Q: The target is ATP synthase subunit delta from unclassified Eubacteriales, possibly a single domain: MVGVVHIRYAEALYKVATSNNKIDLIADELNAIKKILDEQKDFMKILCHPKINEESKINMVKNIFDKKISEEIMGIITLVINKNRENILIKIFDEYVSIVKKNKNIVTATITSAIVLQDEHVNKIKDKLKQAVNKEIEIKTIIDKKIIGGLKIQVGNTVFDRTVKAKLENLRKAL

The starting minibinder is: MSEELSEEEFDELVNQAKEEYRKLAKGKNKKLTEEILENAEKAVREIYKQSPEISPFLISVLVFFLRQALKAQQ

In silico complex, binder last:
Amino acid sequence: MVGVVHIRYAEALYKVATSNNKIDLIADELNAIKKILDEQKDFMKILCHPKINEESKINMVKNIFDKKISEEIMGIITLVINKNRENILIKIFDEYVSIVKKNKNIVTATITSAIVLQDEHVNKIKDKLKQAVNKEIEIKTIIDKKIIGGLKIQVGNTVFDRTVKAKLENLRKAL
Amino acid sequence: MSEELSEEEFDELVNQAKEEYRKLAKGKNKKLTEEILENAEKAVREIYKQSPEISPFLISVLVFFLRQALKAQQ
Repeated sequence: MVGVVHIRYAEALYKVATSNNKIDLIADELNAIKKILDEQKDFMKILCHPKINEESKINMVKNIFDKKISEEIMGIITLVINKNRENILIKIFDEYVSIVKKNKNIVTATITSAIVLQDEHVNKIKDKLKQAVNKEIEIKTIIDKKIIGGLKIQVGNTVFDRTVKAKLENLRKAL
Repeated sequence: MSEELSEEEFDELVNQAKEEYRKLAKGKNKKLTEEILENAEKAVREIYKQSPEISPFLISVLVFFLRQALKAQQ
């Protein structure tokens, strides 16, 4: 029965990949492995066969994916084989890729202002940014009194400098 | 692929796959070619000894692996 076990393996792999700065590389390698497994389904039948010993399964994986598989991925495959959980291997790969995509859809927006912003204003900015970039937004606020009025918003590598002058000019035109 | 291969049928198919790979890899690195064949053959024969009933799957995987290895030599 598929429970949450594959999620725990995928989270462990993501944590190791993050620590080694290999998040995207591992995602690319897992997608390539999954394509091979989809093209040759007999490979999974062999991996899931209960009478084949762990060493033979590991050696077959090494031979097929030689030099195309990171040590982190080989480690997870070895652990899965040692725990007799080969049947969830593809689910682990799918979940890892899903975690990567989910985390890339969450961006940090840094709002720099001269004063503490009310929660209502922060939420308005969050909603407008979410609509503009079609991603989930995490707000981080910074107080900088050297900014005399206005807001500086940084989303990823992009900076939106909304000075009080620009806002007043736009409001004046609307009136 | 529901039927177990006899040892003689398995040997014949393994040898056929090896000879086809050698023909297609002719003119490439001969030492690498023989290393690829030796490693692949050893792996499938060790598994065959443990579970002969999956031998058709072993042949399918062997042929697939050798085709992938041939593409990588280009």

Where do they meet?

A: The binder's second and third helices and their connecting loop cover target Ile36, Phe43, Ile46, Ile52, Met60 and Ile64, along with polar neighbors such as Asp42 and Ser56. All structures and binding changes here are computed, with no measurement to confirm them.

Q: What happens with Q50L and L58V in the binder?

A: Gln50 hydrogen-bonds to target Ser56 and the Asn53 backbone, while Leu58 touches target Ile46. Predicted affinity decreases sharply. No reliable pose emerges, perhaps partly because leucine cannot make those bonds.

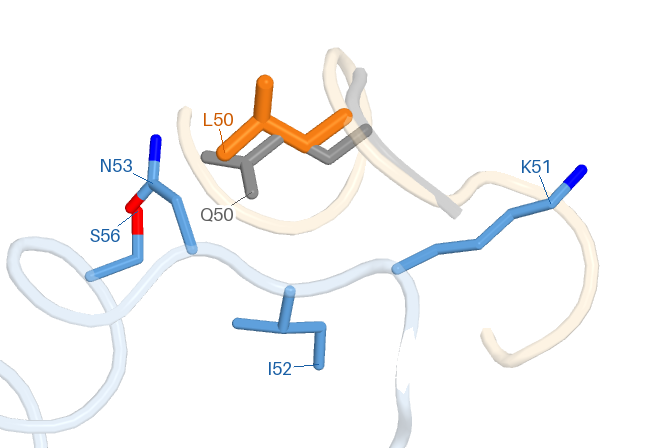
Q50L beside target Lys51, Ile52, Asn53 and Ser56, with the old side chain gray, the new orange and the target blue. The close-ups each come from a single predicted structure, whose polar contacts are dashed; some don't hold up in repeat predictions, and the text doesn't count them.

Q: And E46G with F64M?

A: Glu46 grazes target Ser56, and Phe64 rests against target Ile36, Glu39 and Gln40. The calculation strongly disfavors the pair and cannot place the binder confidently. Glycine may destabilize the second helix.

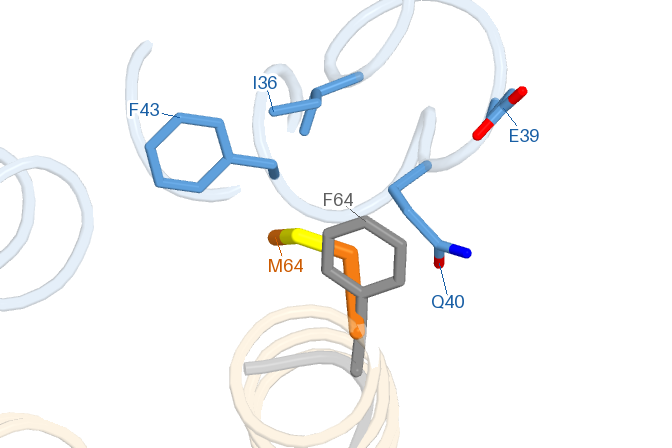
F64M near target Ile36, Glu39, Gln40 and Phe43.

Q: What about Q50N and E53Y?

A: Gln50 bonds to target Asn53 and Ser56, and Glu53 to target His49. This design comes out far behind in the prediction, without a dependable pose. The shorter asparagine may not reach glutamine's partners.

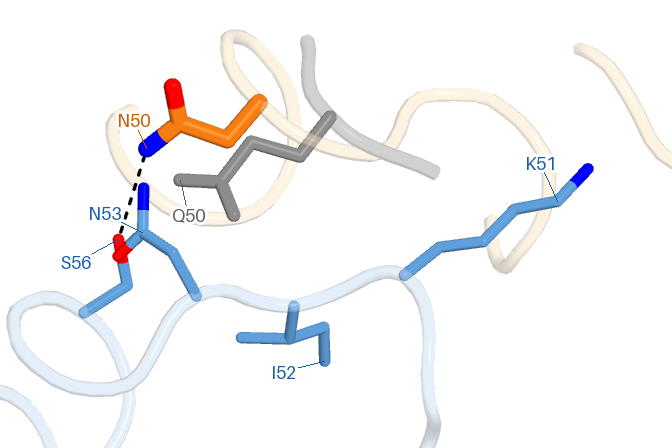
Q50N near target Lys51, Ile52, Asn53 and Ser56.

Q: How do P56K and Q68M fare?

A: Pro56 has no stable target contact, and Gln68 only brushes target Glu39. Predicted affinity increases, making this the current lead. Lys56 stays unengaged, but Met68 meets target Ile36, plausibly extending the hydrophobic interface.

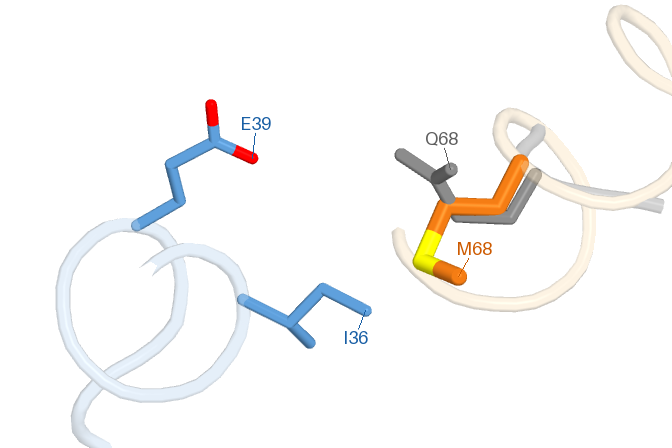
Q68M with target Ile36 and Glu39.

Q: On that background, what do S60Y and F64Q do?

A: Ser60 hydrogen-bonds to target Gln40 and Asp42, and Phe64 covers target Ile36, Glu39 and Gln40. The edits are expected to hurt badly. Placement becomes uncertain, and tyrosine may be too bulky for serine's polar niche.

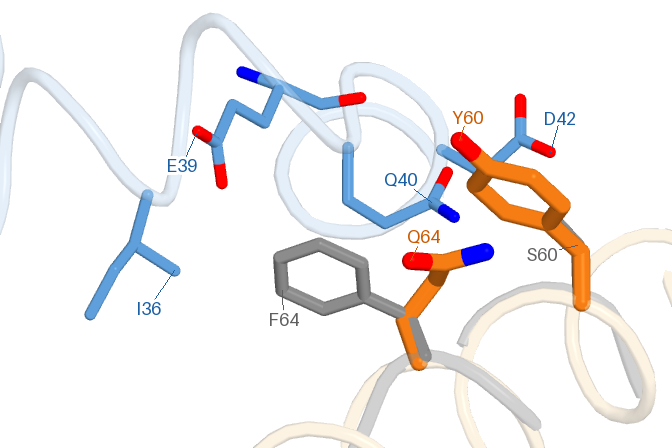
S60Y and F64Q overlaid on the earlier pose, with target Ile36, Glu39, Gln40 and Asp42.

Q: And A43R with F64I?

A: Ala43 lightly touches target Asn59 and Asn63, and Phe64 sits as before. Predicted affinity drops steeply, leaving no trustworthy pose to interpret. Arginine might crowd the interface, or beta-branched isoleucine might fit poorly.

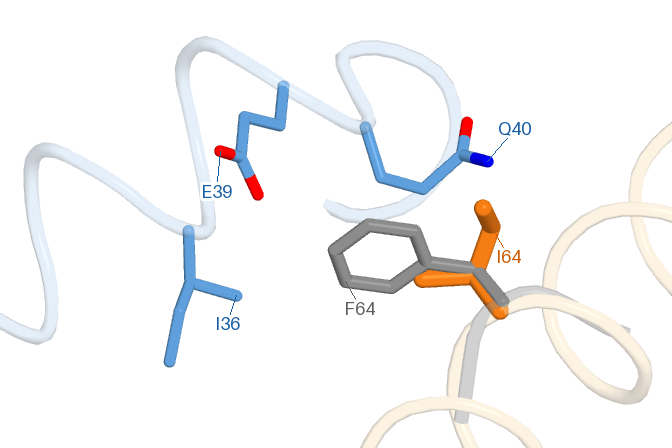
F64I overlaid on the earlier pose, with target Ile36, Glu39 and Gln40.

Q: What comes of I54L and F57S?

A: Ile54, in the loop, contacts target Ile46, His49 and Ile52, while Phe57 lies against target Asp42, Lys45 and Ile46. The pair is favored by the calculation and joins the current lead. Leu54 adds target Lys45, and Ser57 hydrogen-bonds to target Asp42, whose carboxylate probably prefers a hydroxyl to a ring. Binder Ser51 gains target Lys51, though binder Ser60 loses its backbone bond to target Gln40.

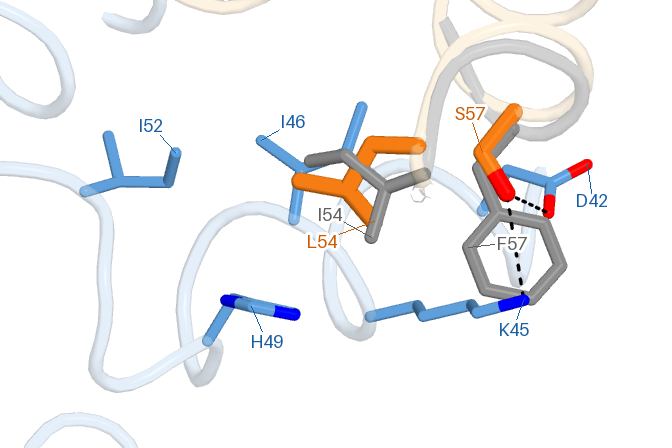
I54L and F57S among target Asp42, Lys45, Ile46, His49 and Ile52.

Q: What about S57Y and V61W?

A: Ser57 touches target Asp42 and Ile46, and Val61 nestles among target Gln40, Asp42, Phe43 and Ile46. The prediction puts this design far behind. Tyr57 bonds to target Lys45 instead of Asp42, Trp61 shifts toward target Met60, Asn63 and Ile64, and binder Leu54 loses target Lys45 and Ile46. The large rings may pry the loop away.

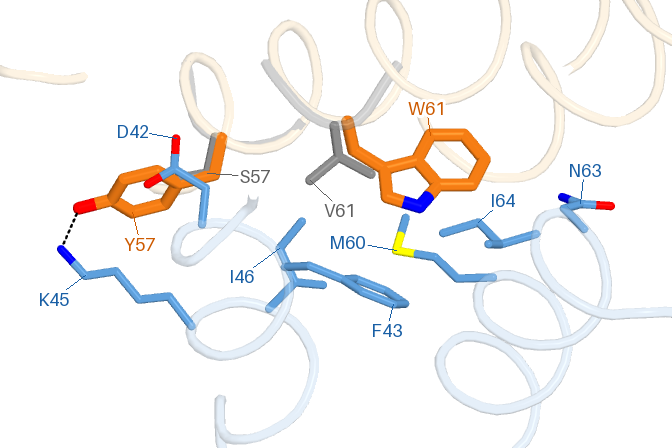
V61W and S57Y with target Asp42, Phe43, Lys45, Ile46, Met60, Asn63 and Ile64.

Q: And I47F with S60P?

A: Ile47 contacts target Ile46, Ile52 and Met60, and Ser60 bonds to target Gln40 and Asp42. Predicted affinity decreases. Phe47 adds target Ser56, but Pro60 forfeits the hydrogen bonds and may distort the helix.

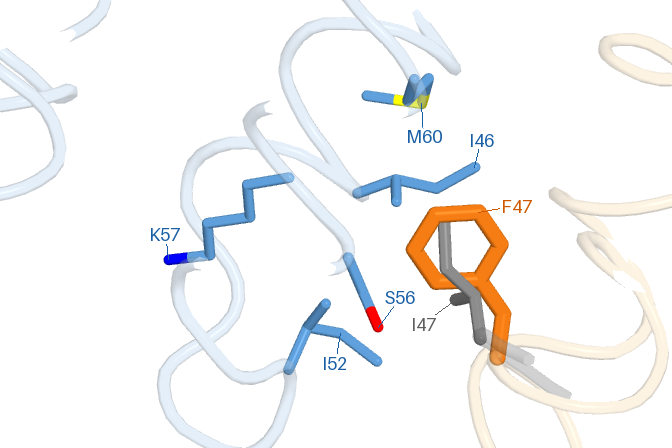
I47F among target Ile46, Ile52, Ser56, Lys57 and Met60.

Q: How about Q50D and F65L?

A: Gln50 engages target Ile52, Asn53 and Ser56, while Phe65 leans on target Asn63 and Ile64. This design is heavily disfavored by the calculation. Leu65 keeps those partners, but Asp50 merely skims target Lys51 and Asn53, and binder Ile47 and Leu54 lose target Ile46. Glutamine's bonds may anchor that region.

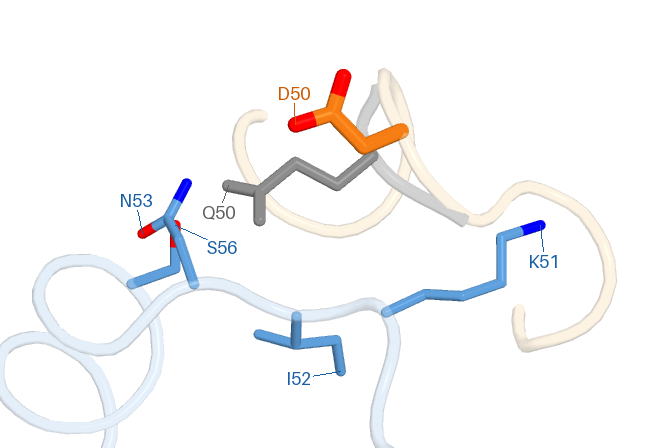
Q50D beside target Lys51, Ile52, Asn53 and Ser56.

Q: What do A43Q and F64R do?

A: Ala43 grazes target Asn63, and Phe64 touches target Ile36 and Gln40. Predicted affinity is essentially unchanged, so the current lead stays. Gln43 reaches target Asn59 and Asn63 and bonds to the Met60 backbone. Arg64 trades target Ile36 for a salt bridge with Glu39. The polar gains may offset lost packing.

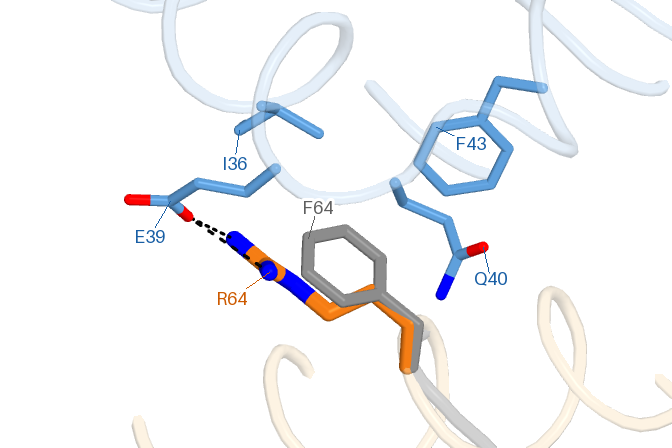
F64R near target Ile36, Glu39, Gln40 and Phe43.

Q: And F64L, F65M and A72S together?

A: Phe64 contacts target Ile36 and Gln40, Phe65 contacts target Asn63 and Ile64, and Ala72 has no steady partner. The trio is expected to help and enters the current lead. Leu64 adds target Ile64, Met65 adds target Met60, and Ser72 hydrogen-bonds to target Lys68. The backbone of binder Ala40 also bonds to target Asn63. Slimmer hydrophobic side chains may let the helices settle closer, though no edit can be credited alone.

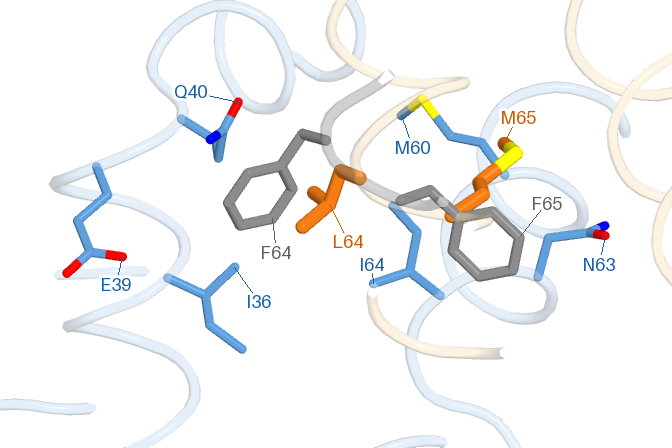
F64L and F65M with target Ile36, Glu39, Gln40, Met60, Asn63 and Ile64.

Q: What about S51A and R67K?

A: Ser51 touches target Lys51, and Arg67 brushes target Gln40. The prediction is about level, and neither edit is kept. Lys67 has no steady contact, while Ala51 still meets target Lys51, suggesting the hydroxyl is dispensable.

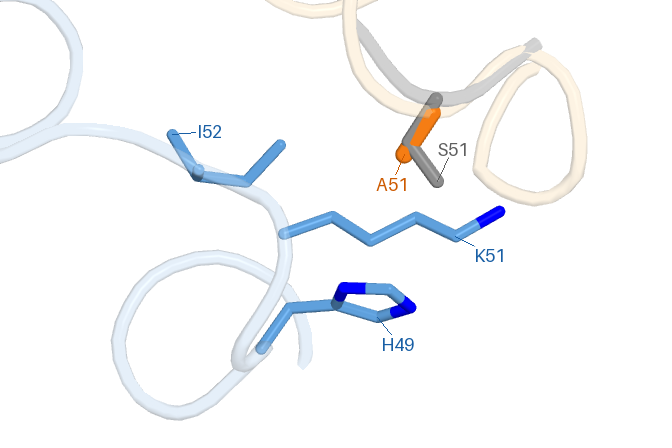
S51A beside target His49, Lys51 and Ile52.

Q: And S2P with T33V?

A: Neither Ser2, near the binder's terminus, nor Thr33, in its second helix, engages the target. The calculation shows no real preference, so the current lead stands. The replacements also stay clear, and binder Ser72 loses its bond to target Lys68 for no evident reason.

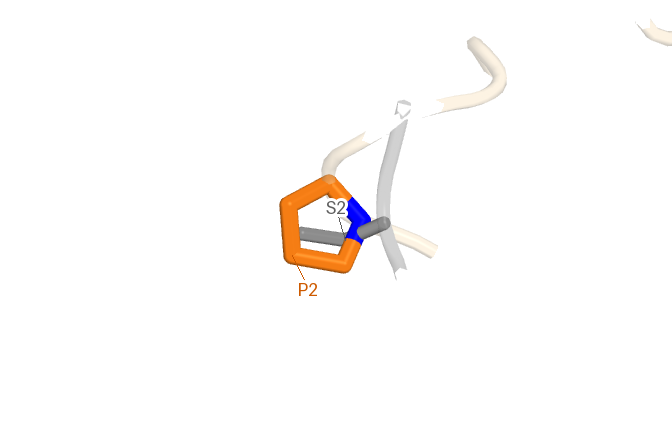
S2P, with no target residue close enough to draw.

Q: How do E12K and K26A fare?

A: Glu12, in the first helix, and Lys26, in the following loop, lack steady target contacts. Predicted affinity holds about even, and the edits are dropped. Their replacements also lie outside the interface, which likely explains it.

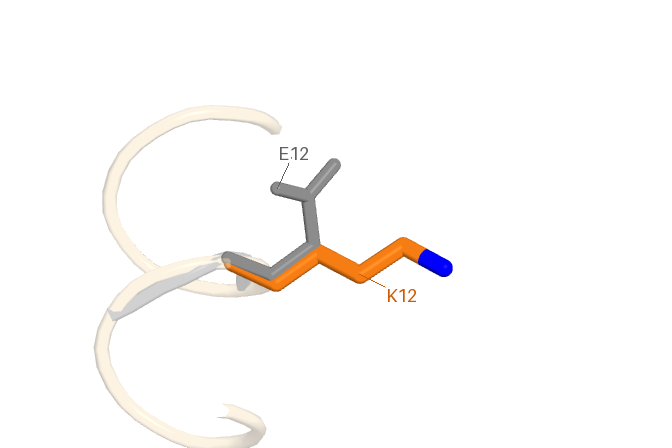
E12K, with no target residue nearby.

Q: What happens with S57F and L64F?

A: Ser57 bonds to target Asp42, and Leu64 contacts target Ile36, Gln40 and Ile64. Restoring both phenylalanines is expected to hurt greatly. Phe64 keeps those partners, but Phe57 cannot form the bond, and binder Leu54 loses target Lys45 and Ile46. The Tyr57 design shows the same loss, suggesting that a ring here displaces the loop.

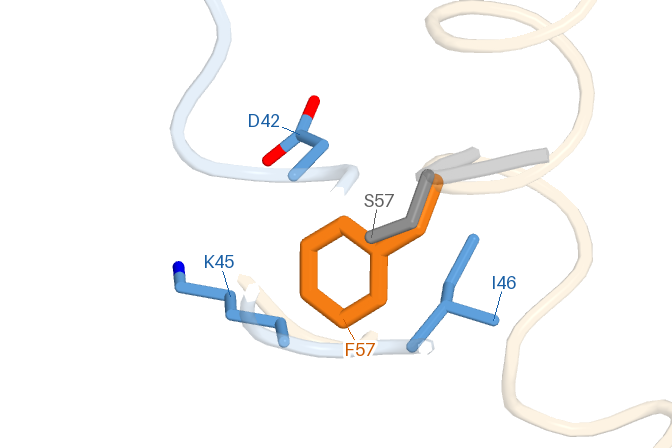
S57F against target Asp42, Lys45 and Ile46.

Q: Which design is best overall?

A: The one carrying I54L, P56K, F57S, F64L, F65M, Q68M and A72S. It comes out far ahead of the start in the prediction, with a confidently modelled interface: MSEELSEEEFDELVNQAKEEYRKLAKGKNKKLTEEILENAEKAVREIYKQSPELSKSLISVLVLMLRMALKSQQ

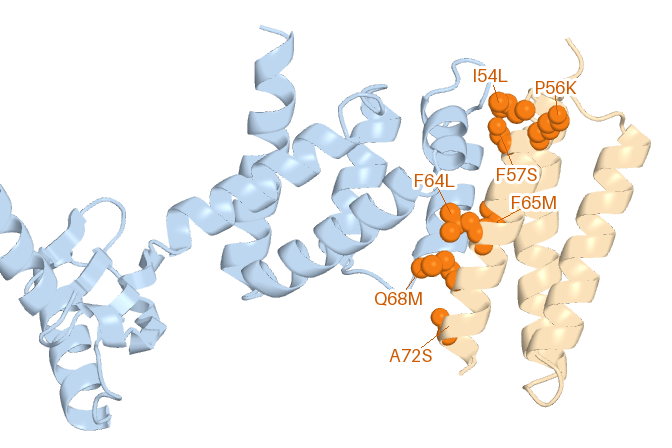
The final complex, target pale blue and binder pale orange, with side chains changed from the start as orange spheres.

Q: So what does this target want from a binder?

A: The predictions favor moderately sized, nonaromatic hydrophobic side chains. Binder Ile47, Leu54, Leu58 and Val61 surround target Ile46, while binder Leu64, Met65 and Met68 cover target Ile36, Met60 and Ile64. Around these they favor hydrogen bonds, from binder Gln50 to target Asn53 and Ser56, binder Glu53 to target His49, and the binder's small Ser57 and Ser60 to target Asp42.

They disfavor designs that replace Gln50, put rings at 47, 57, 60 or 61, or carry methionine, glutamine or isoleucine at 64, so hydrophobicity alone seems insufficient. Because the edits come in groups, each single-position preference remains an inference.